Biochemist: The target is a nucleoside deaminase from Deinococcus, with this sequence: AMGEALAQAHEAARAQEVPVGAVVLGPAGQVVGRGRNTSREHGDMTRHAELAALRDAARTLDTPYLSGCTLVVTLEPCPMCLGAALEARIGHVVYGAANPKAGALGGVTDLLAAHWGHTPTVTGGVRAHEAARLLKDVFGRLREDRHQDDR

The starting minibinder is: EEIVGAYLYVKQSNGWFDRILSDKVEVKDNIIYAYLKKDFKITDKLYFFLRYKSGDVEWVPILSVSNVEIIRQ

In silico complex, binder last:
Amino acid sequence: AMGEALAQAHEAARAQEVPVGAVVLGPAGQVVGRGRNTSREHGDMTRHAELAALRDAARTLDTPYLSGCTLVVTLEPCPMCLGAALEARIGHVVYGAANPKAGALGGVTDLLAAHWGHTPTVTGGVRAHEAARLLKDVFGRLREDRHQDDR
Amino acid sequence: EEIVGAYLYVKQSNGWFDRILSDKVEVKDNIIYAYLKKDFKITDKLYFFLRYKSGDVEWVPILSVSNVEIIRQ
């Protein structure tokens, strides 16, 4: 399942977006939703991979409640996306690389320290090296382009 | 180097980390306070996800961290 989230992240990289991808798995482990970052494409910084995957899953399953579903994302989710997963009642969150800039599962804050009526289980570090390498490669190219412009 | 956040995980054999939400951890003044149940076993699979004041993060084995206070409840 992380492989399919990584495929979405690679598609985001090809589209010159932040290379984050996500999938939602149904209770039987099948992919019911997919998403990648489309923030630049839409001029809308709320267009994160997780939100796209959650919306796609809700449409596929024809329900706003994703109980028993798993959110799989290549990067530790930010507060916005974790909040969305909680609202949708996601049962399990699986993330790849830690997100020290915006992560809500310890990276910059921990949303789960608060008392919620529903608390997902969490697994992290899943194929984290692959996710981190993709992020590093994309941001490395962006830094090289800026240094060339500064000349 | 100053720790400002710590979160408890168990490292699985495949290298993945499962978060432990049942036991409380807090950080005050660069000291980690872990409130563990009396029968909780501390093993070499137990890890902290640490957040530093610098903004860096890492997973470290709990047994390798010296500024930890274990409080059994």

Structural biologist: Every structure and outcome we discuss is a computed prediction, and none has been tested experimentally.

Biochemist: What does W59Y do to the binder?

Structural biologist: It scores far below the starting design, our baseline. W59, on strand 6, rests against the target's Y95, A98 and G124, and with tyrosine no reliable binding mode emerges. The smaller, more polar ring probably covers that patch less well.

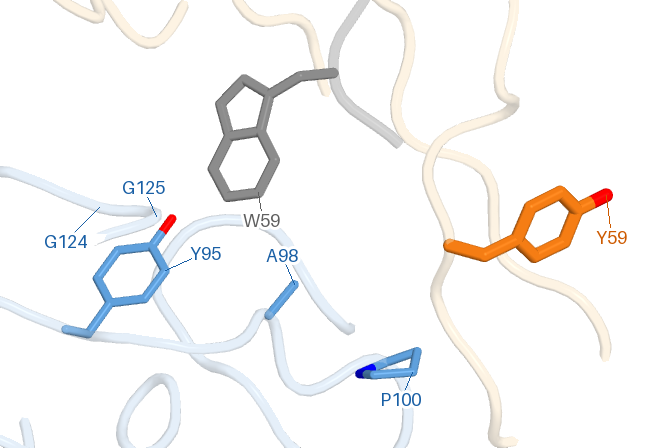
W59Y overlaid on the earlier pose, with the old side chain gray, the new one orange, and target residues including Y95, A98 and G124 blue. These views use one predicted model apiece and draw its polar contacts as dashes; the description keeps to bonds found in a majority of the models.

Biochemist: And Q12R, on strand 1?

Structural biologist: This mutant is predicted to bind more tightly and becomes the baseline. Glutamine has no lasting contact with the target, whereas arginine just reaches the target's T123. Its extra length may help, though so light a touch is only a partial explanation.

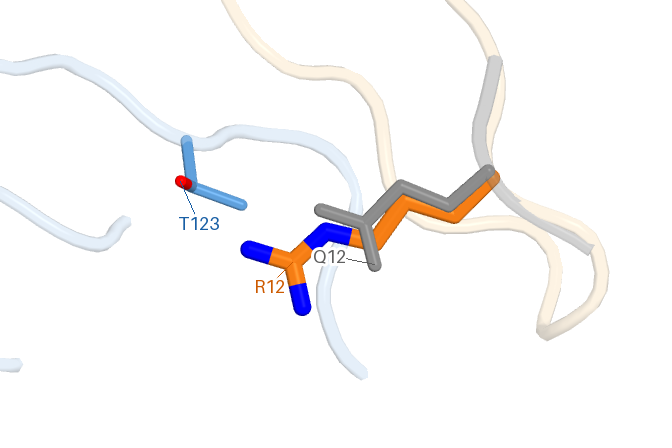
Q12R beside target residue T123.

Biochemist: How about F17D, L21Q and G55A together?

Structural biologist: They score far below the baseline. Binder F17 lies against target G124, with their backbones hydrogen-bonded, L21 leans on target L112, and G55 grazes target P100. The mutant cannot be placed with confidence. Making two hydrophobic contacts polar could be responsible, but the three effects aren't separable.

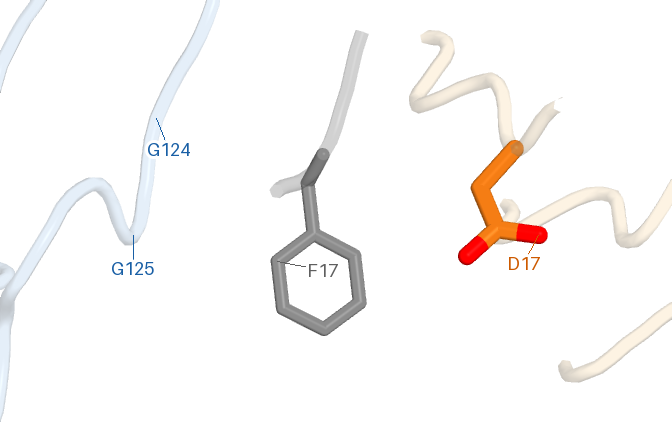
F17D overlaid on the earlier pose, near target G124 and G125.

Biochemist: Does I32V change anything?

Structural biologist: It scores about level with the baseline, so isoleucine stays. Neither side chain engages the target from this spot on strand 4, and the fold seems to tolerate losing a methyl group.

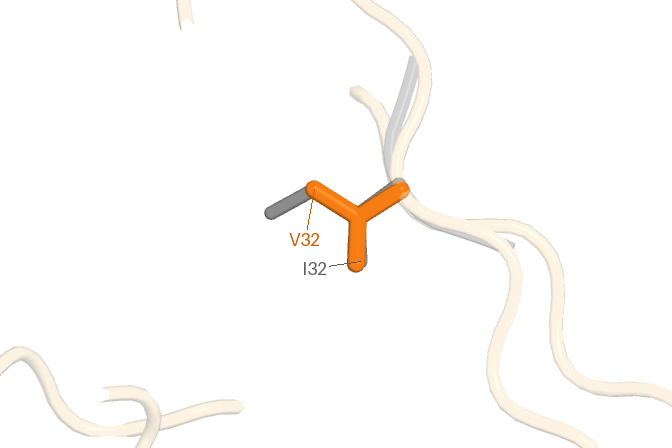
I32V, with no target residue close enough to show.

Biochemist: What about E1M, at the binder's N terminus?

Structural biologist: Predicted binding is much weaker. The glutamate has no persistent partner on the target, yet with methionine the complex becomes uncertain. The contacts don't explain this.

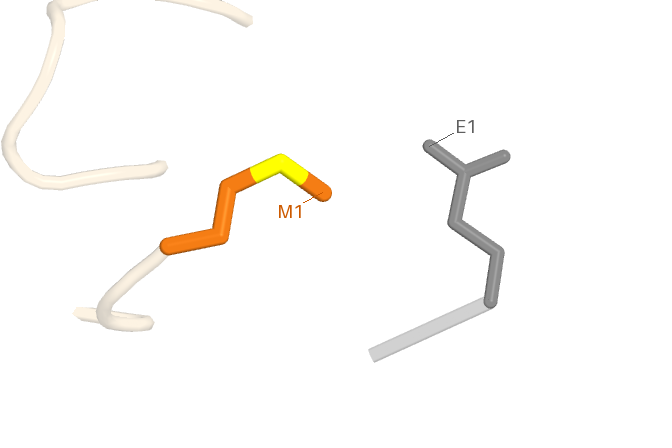
E1M overlaid on the earlier pose, with no target residue nearby.

Biochemist: How does L21K fare?

Structural biologist: It scores below the baseline. From the loop after strand 2, leucine nestles against the target's L112, while lysine gives that up and only brushes the target's T119. A charged side chain is probably a poor partner for that hydrophobic spot.

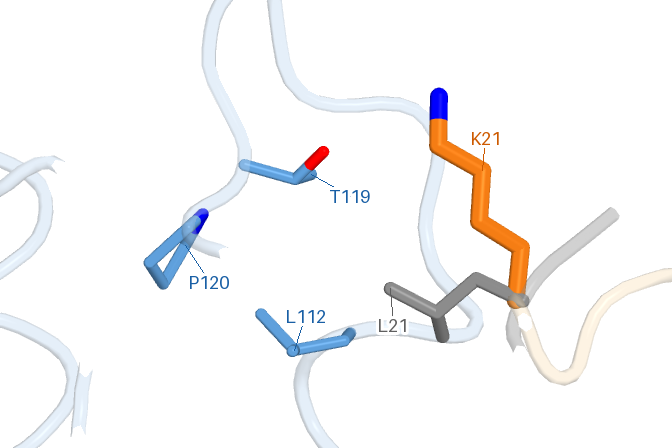
L21K among target L112, T119 and P120.

Biochemist: And G5A, on strand 1?

Structural biologist: That scores above the baseline and is carried forward with Q12R. Neither glycine nor alanine holds a contact with the target, so the interface offers no direct reason. Alanine restricts the backbone more and might steady the strand.

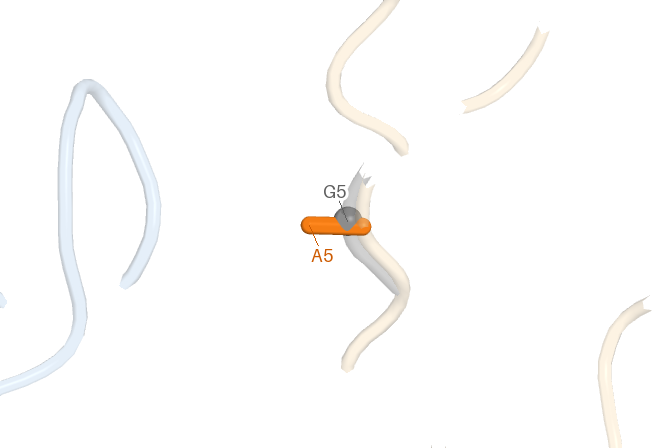
G5A, with no target residue in the vicinity.

Biochemist: What happens with R51M?

Structural biologist: The mutant is expected to bind far more weakly. R51, on strand 5, hydrogen-bonds to the backbone of target G106 and lies along target V108. With methionine, there is no convincing bound arrangement. It offers a long chain but cannot donate that hydrogen bond, which is plausibly the important loss.

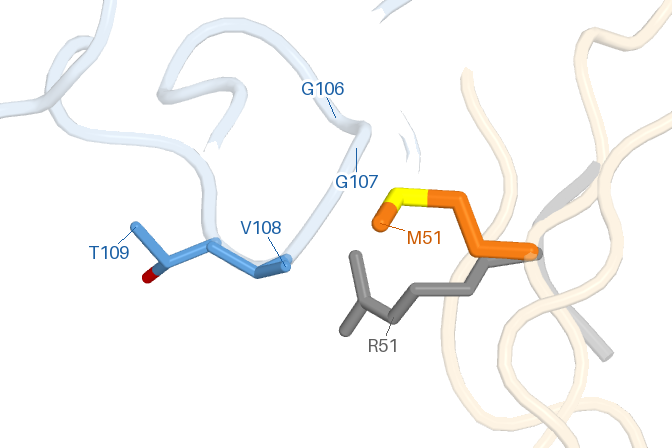
R51M overlaid on the earlier pose, beside target G106 through T109.

Biochemist: How about G55D, on strand 6?

Structural biologist: It falls far below the baseline. Glycine skims the target's P100, and with aspartate the binder's placement is unreliable. There may be little room for a side chain, or the binder may need a backbone shape that favors glycine.

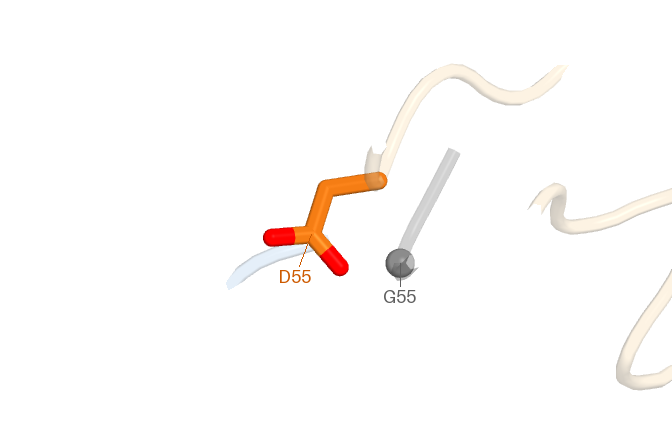
G55D, with no target residue near enough to draw.

Biochemist: What does F17Y do?

Structural biologist: Predicted binding is essentially unchanged, and the baseline keeps phenylalanine. On strand 2, either ring sits against the target's G124, and the backbone hydrogen bond to that glycine persists. A glycine leaves an open surface for a flat ring, and the added hydroxyl appears to matter little.

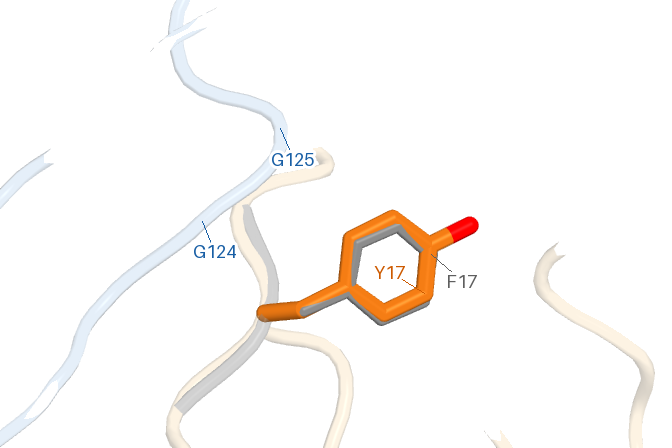
F17Y next to target G124 and G125.

Biochemist: And the combination of F17T, R19Q and L21Q?

Structural biologist: It scores far below the baseline. Binder R19 forms a salt bridge with target D110 and meets target V122 through both packing and a backbone hydrogen bond. Glutamine removes its charge, while the other mutations take away the ring on target G124 and the leucine on target L112. No dependable complex results, and any of these losses could contribute.

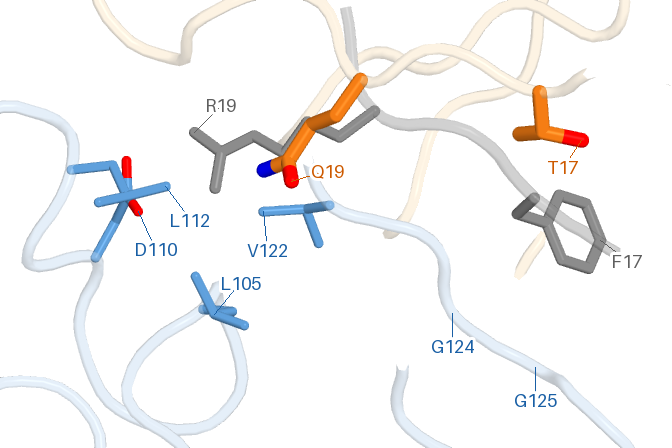
F17T and R19Q overlaid on the earlier pose, with target residues including D110, V122 and G124.

Biochemist: What about R19K alone?

Structural biologist: It is predicted to bind more weakly. Lysine keeps the salt bridge to target D110 and both interactions with target V122. Elsewhere, binder W16 even gains packing against target T123, and binder R51 a hydrogen bond to the backbone of target V108. The contacts therefore don't account for the drop, though arginine's broad, flat charged group may fit better.

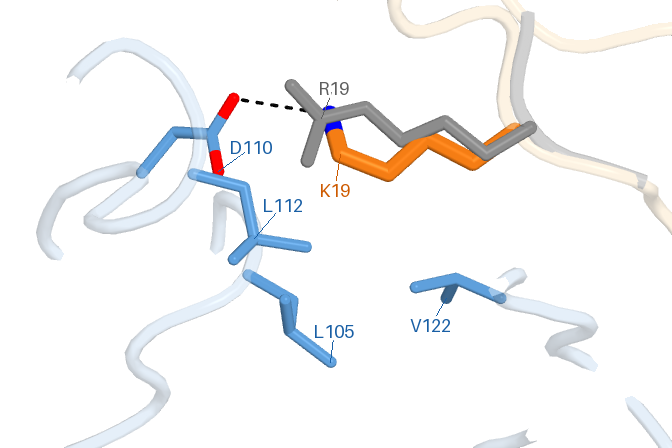
R19K among target L105, D110, L112 and V122.

Biochemist: How does R12Y turn out?

Structural biologist: This one scores far below the baseline. Arginine's light touch on the target's T123 disappears, and tyrosine finds no stable contact to replace it. A flexible, positive side chain may suit the position better than a rigid ring, but the drop is larger than that contact would suggest.

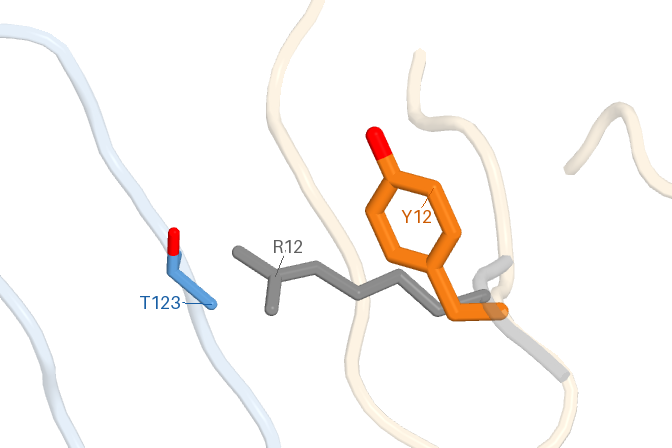
R12Y with target residue T123.

Biochemist: And G55P?

Structural biologist: Much weaker binding is predicted. Where glycine lightly meets the target's P100, proline leaves the binder without a well-defined position on the target. Since aspartate, a very different residue, also does badly, glycine's small size or backbone freedom probably matters.

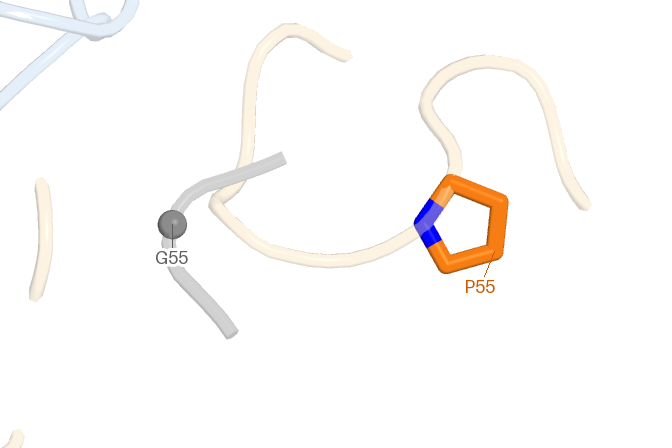
G55P overlaid on the earlier pose, with no target residue close enough to show.

Biochemist: What comes of D18W, R19Y and L21W together?

Structural biologist: The mutant lands far below the baseline. Binder D18 normally hydrogen-bonds to target T123, R19 pairs with target D110, and L21 contacts target L112. With three bulky aromatics, no credible docking emerges. Lost polar interactions and crowding are both possible causes, and no single mutation can be blamed.

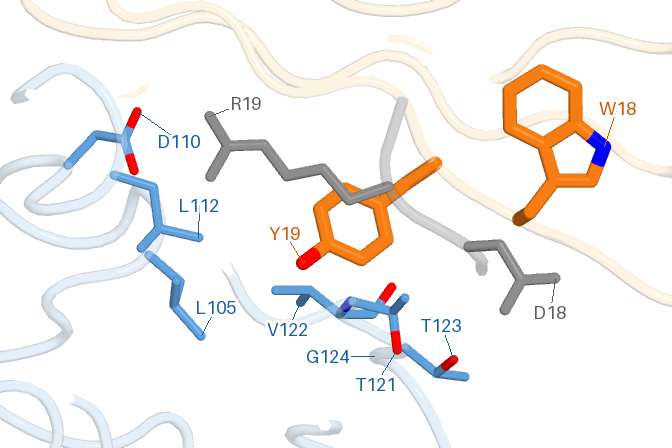
R19Y and D18W overlaid on the earlier pose, with target residues including D110, V122 and T123.

Biochemist: What does F17T do by itself?

Structural biologist: It is expected to bind far more weakly. Phenylalanine covers the target's G124, whereas the threonine mutant has no trustworthy placement. Threonine suits strands and could in principle make the same backbone hydrogen bond, so, with tyrosine tolerated, the aromatic ring looks like the important feature.

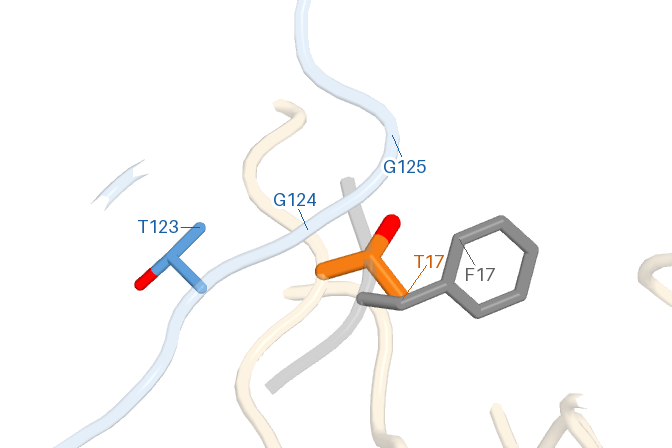
F17T near target T123, G124 and G125.

Biochemist: How about S13D, W16A and I62S together?

Structural biologist: They score above the baseline, and all three are carried forward. On strand 2, W16 presses against the target's V126, while alanine only skims the target from T123 through V126. Binder positions 13 and 62 lie in loops and make no sustained target contact before or after. Removing the bulky ring might let the strand settle more comfortably, but the gain can't be assigned to any one mutation.

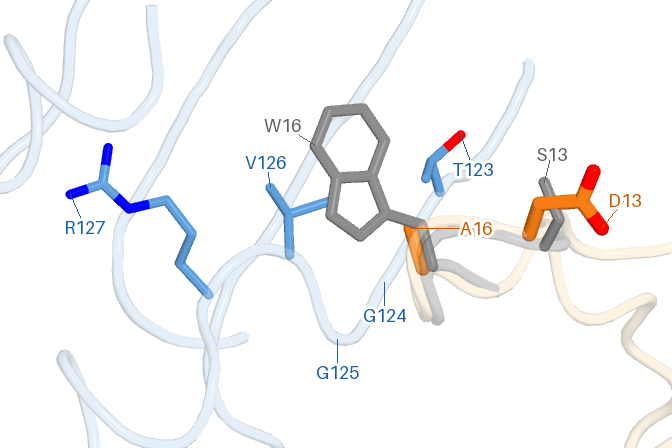
W16A and S13D, with target T123 through R127.

Biochemist: And S64K?

Structural biologist: It scores about the same as the baseline and isn't kept. Neither serine nor lysine engages the target from this loop, so the added charge presumably has no partner there.

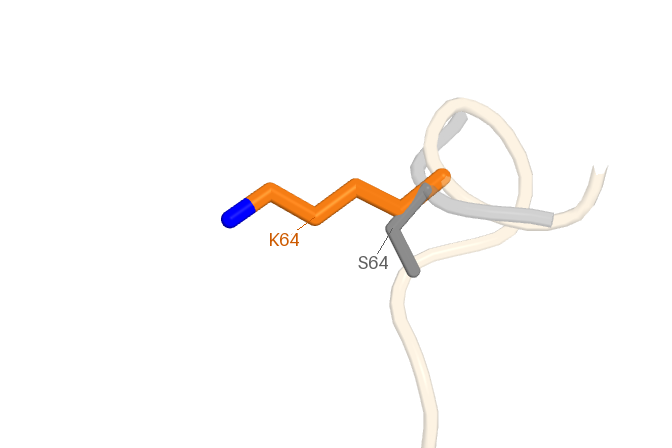
S64K, with no target residue nearby.

Biochemist: What about L63N?

Structural biologist: Predicted binding hardly moves, so leucine stays. This loop position has no regular contact with the target in either form, which may be why a polar side chain serves as well as a hydrophobic one.

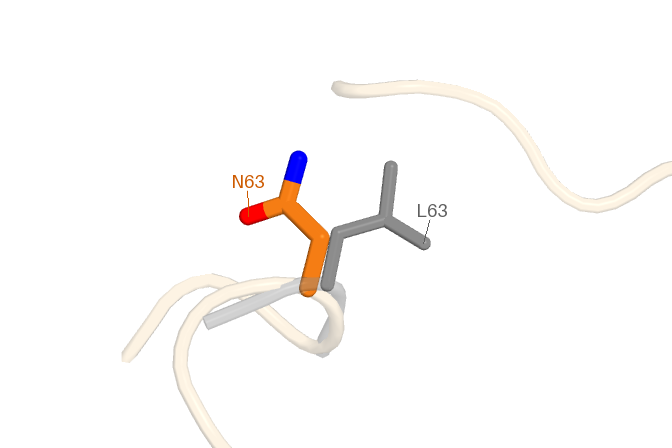
L63N, with no target residue near enough to draw.

Biochemist: Which design is best overall?

Structural biologist: The one carrying G5A, Q12R, S13D, W16A and I62S. It scores far above the starting design, and its interface is predicted with confidence. Its sequence is: EEIVAAYLYVKRDNGAFDRILSDKVEVKDNIIYAYLKKDFKITDKLYFFLRYKSGDVEWVPSLSVSNVEIIRQ

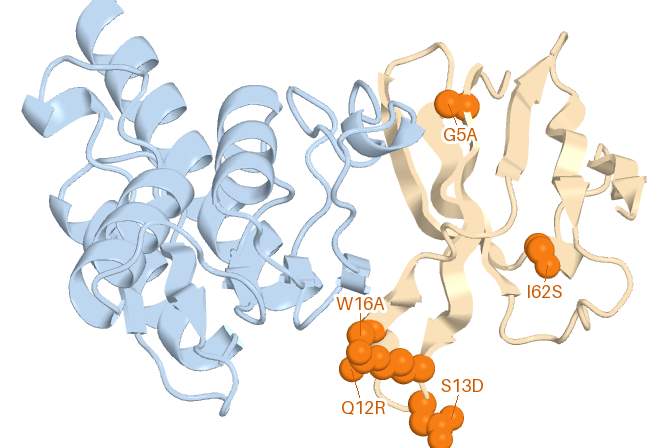
The whole final complex, with the target pale blue, the binder pale orange, and side chains that differ from the start as orange spheres.

Biochemist: So what does this target want from a binder?

Structural biologist: The predictions favor a binder strand that pairs its backbone with the target's V122 and G124. Along it, they favor an aromatic ring at binder position 17 and arginine at 19, facing target D110, followed by leucine at 21 against target L112. In the final design, binder D18 and R12 both hydrogen-bond to target T123, and arginine does better at 12 than glutamine or tyrosine.

Beyond that strand, they favor arginine at binder position 51 for the backbone of target G106, and tryptophan at 59 across target Y95, A98, G124 and G125. Binder Y7, Y9, F49 and V57 complete the interface around target Y95, A98, P100, G106, G107 and D110, although no mutant tests them. Alanine is preferred to glycine at binder position 5, and tryptophan at 16 is dispensable, at least alongside S13D and I62S.

The changes to avoid, as modelled, are shrinking the binder's W59, removing the ring at 17, replacing the interface arginines, putting lysine at 21 and substituting G55. Several positions away from the target tolerate change, but E1M warns against assuming that they all do.